Edits to a minibinder against a Cellulomonas siderophore-interacting protein

The target is a siderophore-interacting protein from Cellulomonas, possibly a single domain of it.

Target sequence: MGPGGGYTPDLTADHHLLAGDASALPAIAVSLERLGDAATGVAVIEVADRSEEVALHVPDGIALRWVHADGAPPGARLVEAVRALPWPDGRVHAFVHGEAGSVRELRRYLRVERGMAKEDLSISGYWRLGADDEGWRAGKRDWLRGIEDAETAAGLD

Starting binder, 94 residues: ALEEFQRALAEVRGNPEKEYLLLKRLFVKFAKKFEASDDPALRAAYRNAMEHIIRHFFYLKRRGLLSEHQARVFAGNVKFFGFGDLFERVARQQ

Modelled complex:
């Protein structure tokens, strides 16, 4: 039970990627606790600067990397950091939440460039730059439809 | 660090699946500790512990106790966290 819906970590995956901005911190924290000692992987969390880093309970097998926006657009440093990761061998499960634009870019990266199956992704936009909460909720269905249409046009499921 | 690995291994010895998962987990833990430390003695201790973890990986592999998939994932994980040179050095000693 995390904020944003029905995410349950896939404990059978060989490697776990968790990525998000500050809005996703509670969901990432819950996911890390649910992963427990059996999981290995990396968590990448973008916050505005070093003062916004918080203490998290991180399993021994998960490396935590803070990324500082330092004035860059929300999610830009997060996307950059995730794209710079070496790609692990084996099956990856990805948990990606935050600003809608960055989440859309990361979903494209994981699905198109890394070939991840839809079943191995838990990805949702929590907010959108330039929209208040009401505006984002009103547009989220169209945002999701646009992503799905682009993936279908690219031959993905 | 080596003592931690040896104690943890003793608790799961004889169960190759649990041994494999332990090697994966503790390798990352010690890699994190190695990177976080400026103390040469601590860095040496964590590197030594990681080396023993890799040696135990090869022990399991040689005895046919790891699947090809598990072996590939572990080796890739070591490389992912920046210790590919250590892995290859140990591999040459087997």
């Amino acid at each position: 039970m995390g904020p944003g819906g029905g995410y349950t970590p896939d404990l059978t995956a060989d490697h776990h990627l968790l990525a998000g901005d500050a809005s996703a911190l509670p969901a990432i924290a819950v996911s890390l606790e649910r992963l427990g000692d059996a999981a290995t992987g990396v968590a990448v969390i973008e916050v505005a600067d070093r003062s916004e880093e918080v203490a998290l309970h991180v399993p021994d097998g998960i490396a935590l990397r803070w990324v500082h926006a330092d004035g860059a657009p929300p999610g830009a440093r997060l996307v950059e950091a995730v794209r710079a990761l070496p790609w692990p061998d084996g099956r990856v499960h990805a948990f990606v939440h935050g600003e809608a634009g960055s989440v859309r870019e990361l979903r494209r990266y994981l699905r198109v460039e890394r070939g991840m199956a839809k079943e191995d992704l838990s990805i949702s936009g929590y907010w959108r730059l330039g929209a208040d909460d009401e505006g984002w909720r009103a547009g989220k269905r169209d945002w999701l439809r646009g992503i799905e249409d682009a993936e279908t046009a690219a031959g993905l499921d | 660090a080596l003592e931690e690995f040896q104690r943890a291994l003793a608790e799961v010895r004889g169960n190759p699946e649990k041994e494999y998962l332990l090697l994966k987990r503790l390798f990352v833990k010690f890699a994190k500790k190695f990177e976080a430390s400026d103390d040469p003695a601590l860095r040496a201790a964590y590197r030594n512990a990681m080396e023993h973890i890799i040696r135990h990986f090869f022990y399991l592999k040689r005895r046919g106790l790891l699947s090809e998939h598990q072996a590939r994932v572990f080796a890739g994980n070591v490389k992912f966290f920046g210790f590919g040179d250590l892995f290859e050095r140990v591999a040459r000693q087997q």

Every structure and every statement about binding here comes from computational prediction, and none from measurement.

We first consider A31V with R47L, a variant predicted to bind far more tightly than the starting design. Binder position 31 is in helix 2 and position 47 is in helix 3, and neither holds a steady contact with the target before or after. The contacts therefore do not explain the gain. Both new side chains are more hydrophobic and might help the binder's own helices fit together, but that is an inference, and we cannot say which edit matters. Both are carried forward in what becomes the running best.

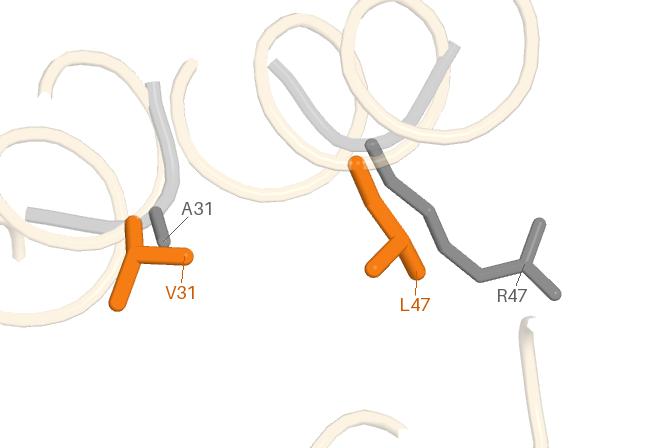
A31V and R47L, with no target residue near enough to draw; in the close-ups, old side chains are gray, new ones orange and target residues blue. Each close-up shows one of several predicted models, with close polar atoms joined by dashes; only those that persist from model to model count as bonds in the text.

Introduce F81Y and what you get is a large decline in predicted binding. In helix 4 of the binder, F81 rests against target A63. Tyrosine gives up that contact and forms a hydrogen bond to the backbone of target G41, while elsewhere binder H69 stops packing against target D14. The added hydroxyl may draw the ring out of a favorable nonpolar position, so a new hydrogen bond need not be a net gain. We keep F81.

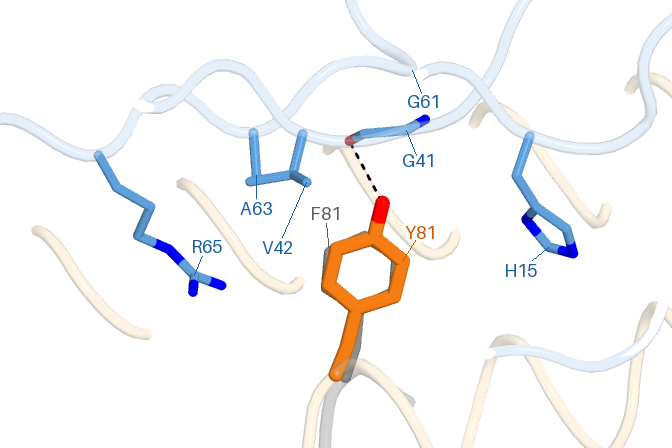
F81Y, shown with target H15, G41, V42, G61, A63 and R65.

After F83Y, the modelled interface is about as stable as that of the running best. Neither ring at this position in binder helix 5 stays in contact with the target. Elsewhere, binder F80 picks up target W87 and binder V28 loses target T40, with no evident net effect. The same added hydroxyl that is costly at position 81 seems harmless away from the interface. The edit is not kept.

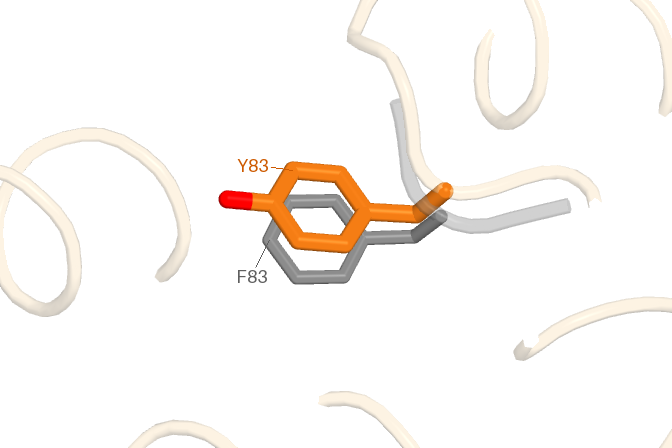
F83Y, with no target residue near enough to draw.

Next is the K29Y variant, whose predicted binding is much weaker than that of the running best. Binder K29, in helix 2, lies against target D60, forms a salt bridge with it and shares a backbone-to-backbone hydrogen bond. Tyrosine preserves the packing and the backbone bond, but it has no positive charge to pair with the aspartate. Binder K24 also loses its hydrogen bond to target T40, and binder H69 its packing on target D14. The missing salt bridge is the likeliest cause of the decline, and K29 stays.

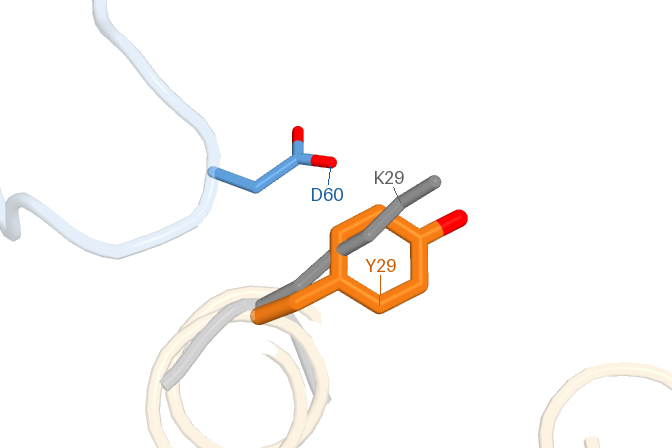
K29Y, shown with target D60.

For K79D, the predicted outcome is a gain of affinity. Position 79 is in binder helix 4, and neither lysine nor aspartate makes a lasting contact with the target, so direct contacts offer no explanation. Reversing the charge could alter electrostatics within the binder, which has many lysines and arginines, though this is conjecture. D79 joins the running best.

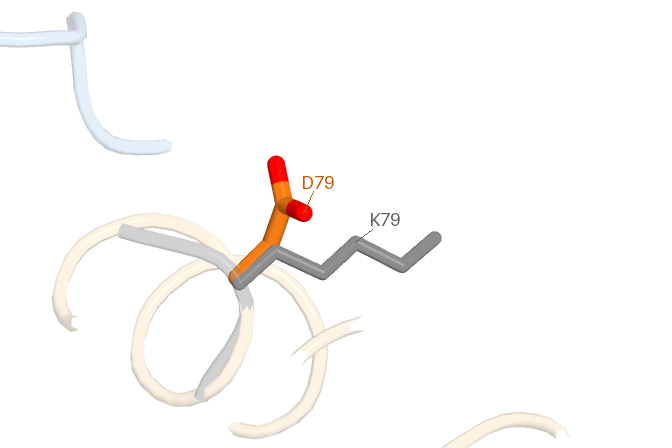
K79D, with no target residue near enough to draw.

Now take F57H with N77L, a variant probably tighter than the running best according to the prediction. Position 57, in binder helix 3, has no steady target contact as either residue. In helix 4, N77 touches target H15, whereas L77 reaches both H15 and T40, and nearby binder F80 gains packing against target L85. Leucine can cover the histidine ring and the threonine methyl group without burying a polar amide, which is a reasonable account of the gain. Since the edits arrive together, however, we cannot assign it to N77L. Both are carried forward.

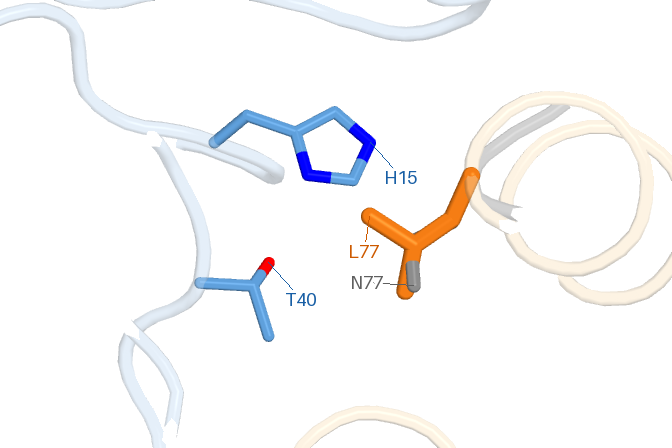
N77L, shown with target H15 and T40.

Introduce F5Y with F80Y and the computed binding declines. Position 5, in binder helix 1, stays off the target. F80, in helix 4, sits on a nonpolar patch made of target V42, L85, P86 and P88. Y80 keeps V42 and the prolines, loses L85 and adds H15 and W87, while binder F81 gains contact with target V42. Notice that broader contact does not bring a better prediction. The hydroxyl may fit poorly on this patch, although F5Y could also contribute. Neither edit is kept.

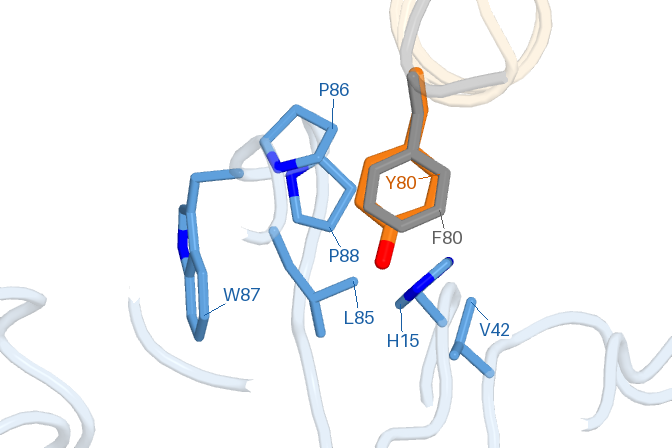
F80Y, shown with target H15, V42, L85, P86, W87 and P88.

With R72M and F80M, both in binder helix 4, the interface is predicted to be far less stable. R72 only grazes target D89, and M72 packs against it, though without a charge to complement the acid. M80 retains target V42 and P88 but no longer reaches L85 or P86. A slender, flexible methionine plausibly covers this patch less well than a flat ring does. The effects of the two edits cannot be separated, and the running best is unchanged.

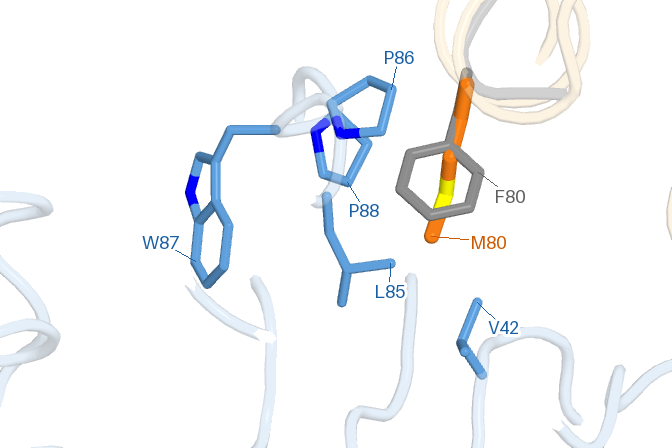
F80M, shown with target V42, L85, P86, W87 and P88.

The variant assessed next carries K24E and K29H, and its predicted binding is much weaker than that of the running best. Both sites are in binder helix 2. K24 donates a hydrogen bond to the backbone of target D14 and leans on target T40, while K29 pairs with target D60. The variant cannot be placed on the target with confidence, so we can reason only from the old contacts. Glutamate cannot donate that hydrogen bond and would bring negative charge near D14, and histidine is shorter than lysine and mostly neutral. Either change could be responsible, and both lysines stay.

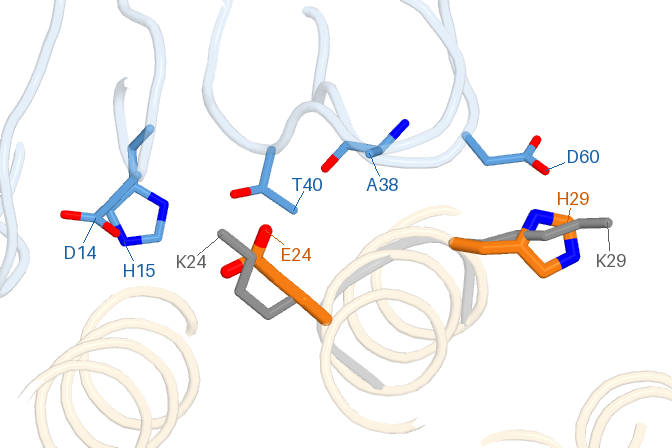
K24E and K29H, with the variant laid onto the earlier design's pose, shown with target D14, H15, A38, T40 and D60.

For F80Q, the prediction is a large loss of affinity, and no reliable bound arrangement emerges. Here position 80 changes alone. A polar amide replaces the ring that covers target V42, L85, P86 and P88, and those side chains offer it no hydrogen-bonding partner. Read alongside the tyrosine and methionine variants, this suggests that the patch prefers a side chain that is both aromatic and fully nonpolar. F80 remains.

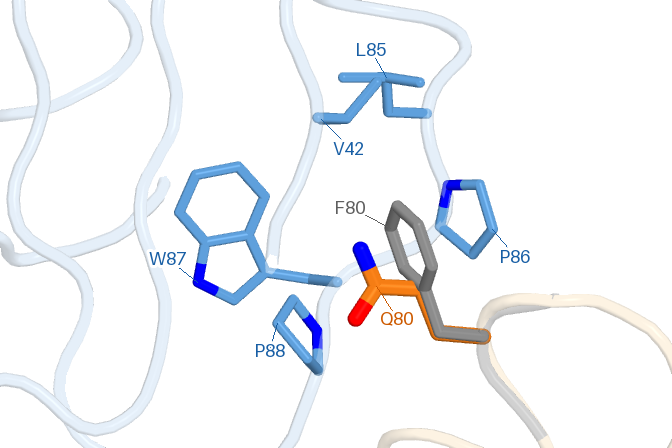
F80Q, with the variant laid onto the earlier design's pose, shown with target V42, L85, P86, W87 and P88.

We turn to K29R with F81K, which is probably far looser than the running best, as modelled. Its position on the target is uncertain. Arginine could in principle preserve the salt bridge from binder position 29 to target D60, though with a different shape. Lysine at binder position 81 replaces the ring on target A63 with a charge, near the likewise positive target R65. That makes F81K a plausible culprit, consistent with F81Y, but K29R is not cleared. Both are dropped.

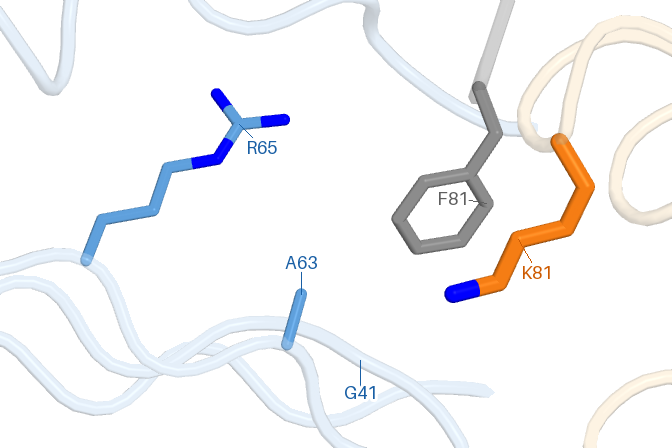
F81K, shown with target G41, A63 and R65.

Introduce R25H with F81Y and you get a steep decline in predicted binding, with no dependable model of the complex. Binder R25, in helix 2, lies against target D37 and D60 and forms a salt bridge with D60. Histidine has neither its reach nor its reliable charge. Yet F81Y, which disturbs the contact with target A63, is very costly by itself, so this variant says little about R25H alone. Neither edit is carried forward.

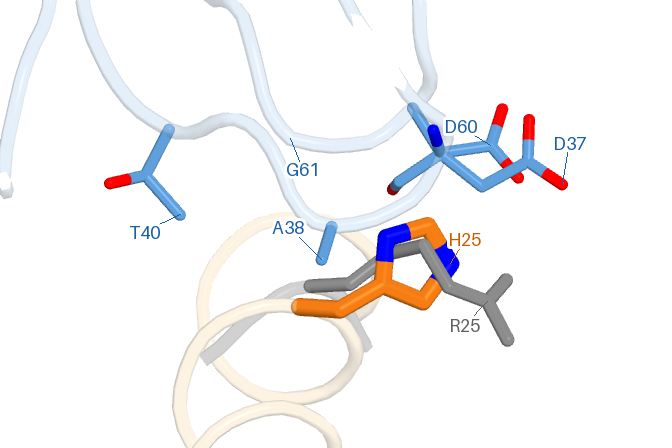
R25H, shown with target D37, A38, T40, D60 and G61.

After R25Y, the interface is expected to be far less stable, and the binder again has no well-defined placement. This variant isolates position 25. Tyrosine is large and can form hydrogen bonds, but it brings no positive charge to target D37 and D60. We infer that this acidic site needs the charge, and perhaps the flexible reach, of arginine. R25 is retained.

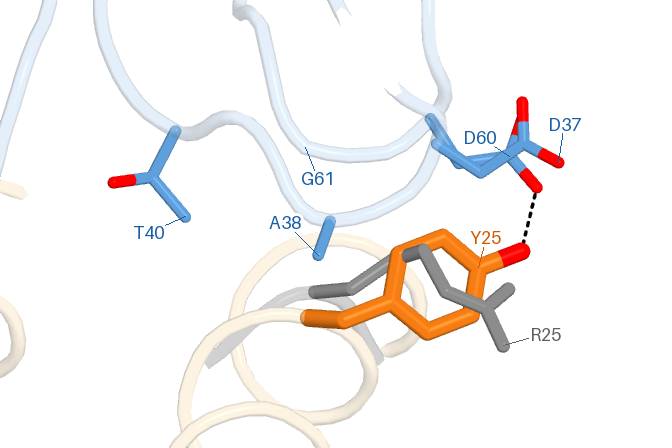
R25Y, shown with target D37, A38, T40, D60 and G61.

The following variant combines R25L and L77F, and its computed binding is much weaker than that of the running best. Its contacts cannot be read with confidence. Leucine at binder position 25 cannot form the salt bridge to target D60, and phenylalanine at position 77 may crowd the space that leucine fills against target H15 and T40. Losing the arginine could account for the whole result, so the effect of L77F remains open. We keep neither.

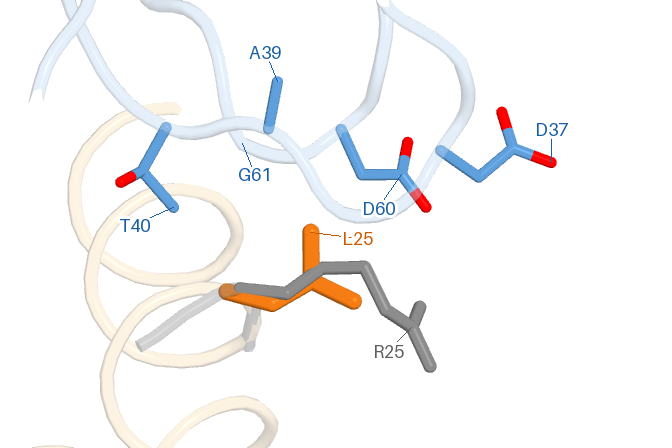
R25L, shown with target D37, A39, T40, D60 and G61.

For R25A with E35I, the predicted outcome is a large loss of affinity, without a trustworthy bound structure. Binder E35, in helix 2, has no steady target contact to lose. Alanine at position 25 removes both the charge and most of the side chain that meets target D37 and D60. E35I may contribute, but the result fits the pattern at position 25, where every replacement lacks a full positive charge and every variant fares much worse. Both edits are discarded.

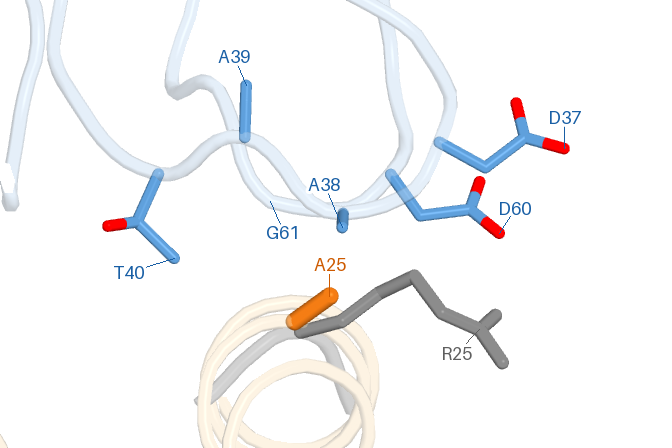
R25A, shown with target D37, A38, A39, T40, D60 and G61.

Consider K32R with R72K, a variant the prediction makes far looser than the running best and cannot dock convincingly. Both edits preserve charge. Binder K32, in helix 2, donates hydrogen bonds to the backbone of target P59, D60 and I62 and packs against I62 and A63, whereas binder R72 merely brushes target D89. The compact amino group of lysine may fit among those backbone carbonyls in a way that the broad, flat end of arginine cannot. This points toward K32R without isolating it. The running best stands.

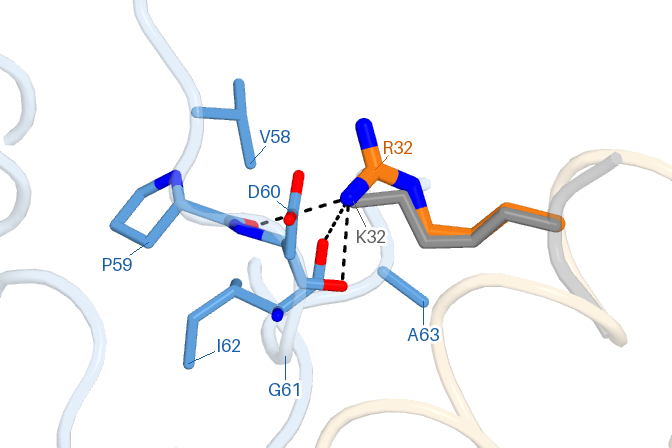
K32R, shown with target V58, P59, D60, G61, I62 and A63.

Introduce K18A and there is essentially no shift in predicted binding. Position 18, in binder helix 2, makes no steady contact with the target as lysine or as alanine. Unlike the lysine at position 29 of the same helix, this one seems dispensable. The edit brings no clear benefit and is not kept.

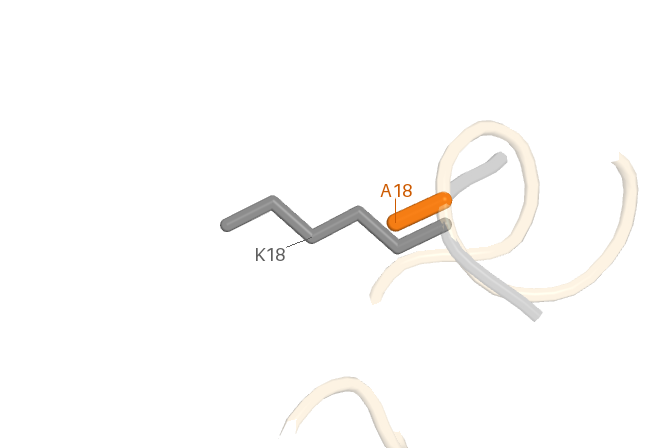
K18A, with no target residue near enough to draw.

The best design overall carries A31V, R47L, F57H, N77L and K79D. It is predicted to bind far better than the starting design, and its interface is modelled with confidence.

Final binder: ALEEFQRALAEVRGNPEKEYLLLKRLFVKFVKKFEASDDPALRAAYLNAMEHIIRHHFYLKRRGLLSEHQARVFAGLVDFFGFGDLFERVARQQ

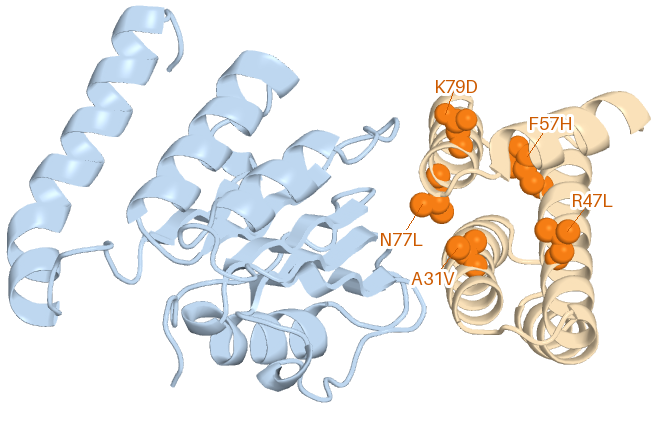
The whole final complex, with the target pale blue, the binder pale orange and the side chains that differ from the start as orange spheres.

The predictions favor a binder that meets this target with positive charge from helix 2 and nonpolar side chains from helix 4. On helix 2, they favor arginine at 25 and lysine at 29, both paired with target D60, and each supported by a variant that changes it alone. Lysines at 24 and 32 bond to the target backbone, at D14 and at P59, D60 and I62 respectively, though the evidence for them comes from paired edits. Binder V28 adds packing against target T40 and G61.

On helix 4, the predictions favor phenylalanine at 80 for target V42, L85, P86 and P88, phenylalanine at 81 for target A63, and, less certainly, leucine at 77 for target H15 and T40. Binder H69 hydrogen-bonds to target D14 and binder V73 packs on target D14 and H15, but neither is varied here. The predictions argue against removing the positive charges beside target D60, adding polar groups at binder positions 80 and 81, and assuming that an exchange between lysine and arginine is safe. They also favor exploring beyond the contact surface, since four of the five retained edits make no steady contact with the target.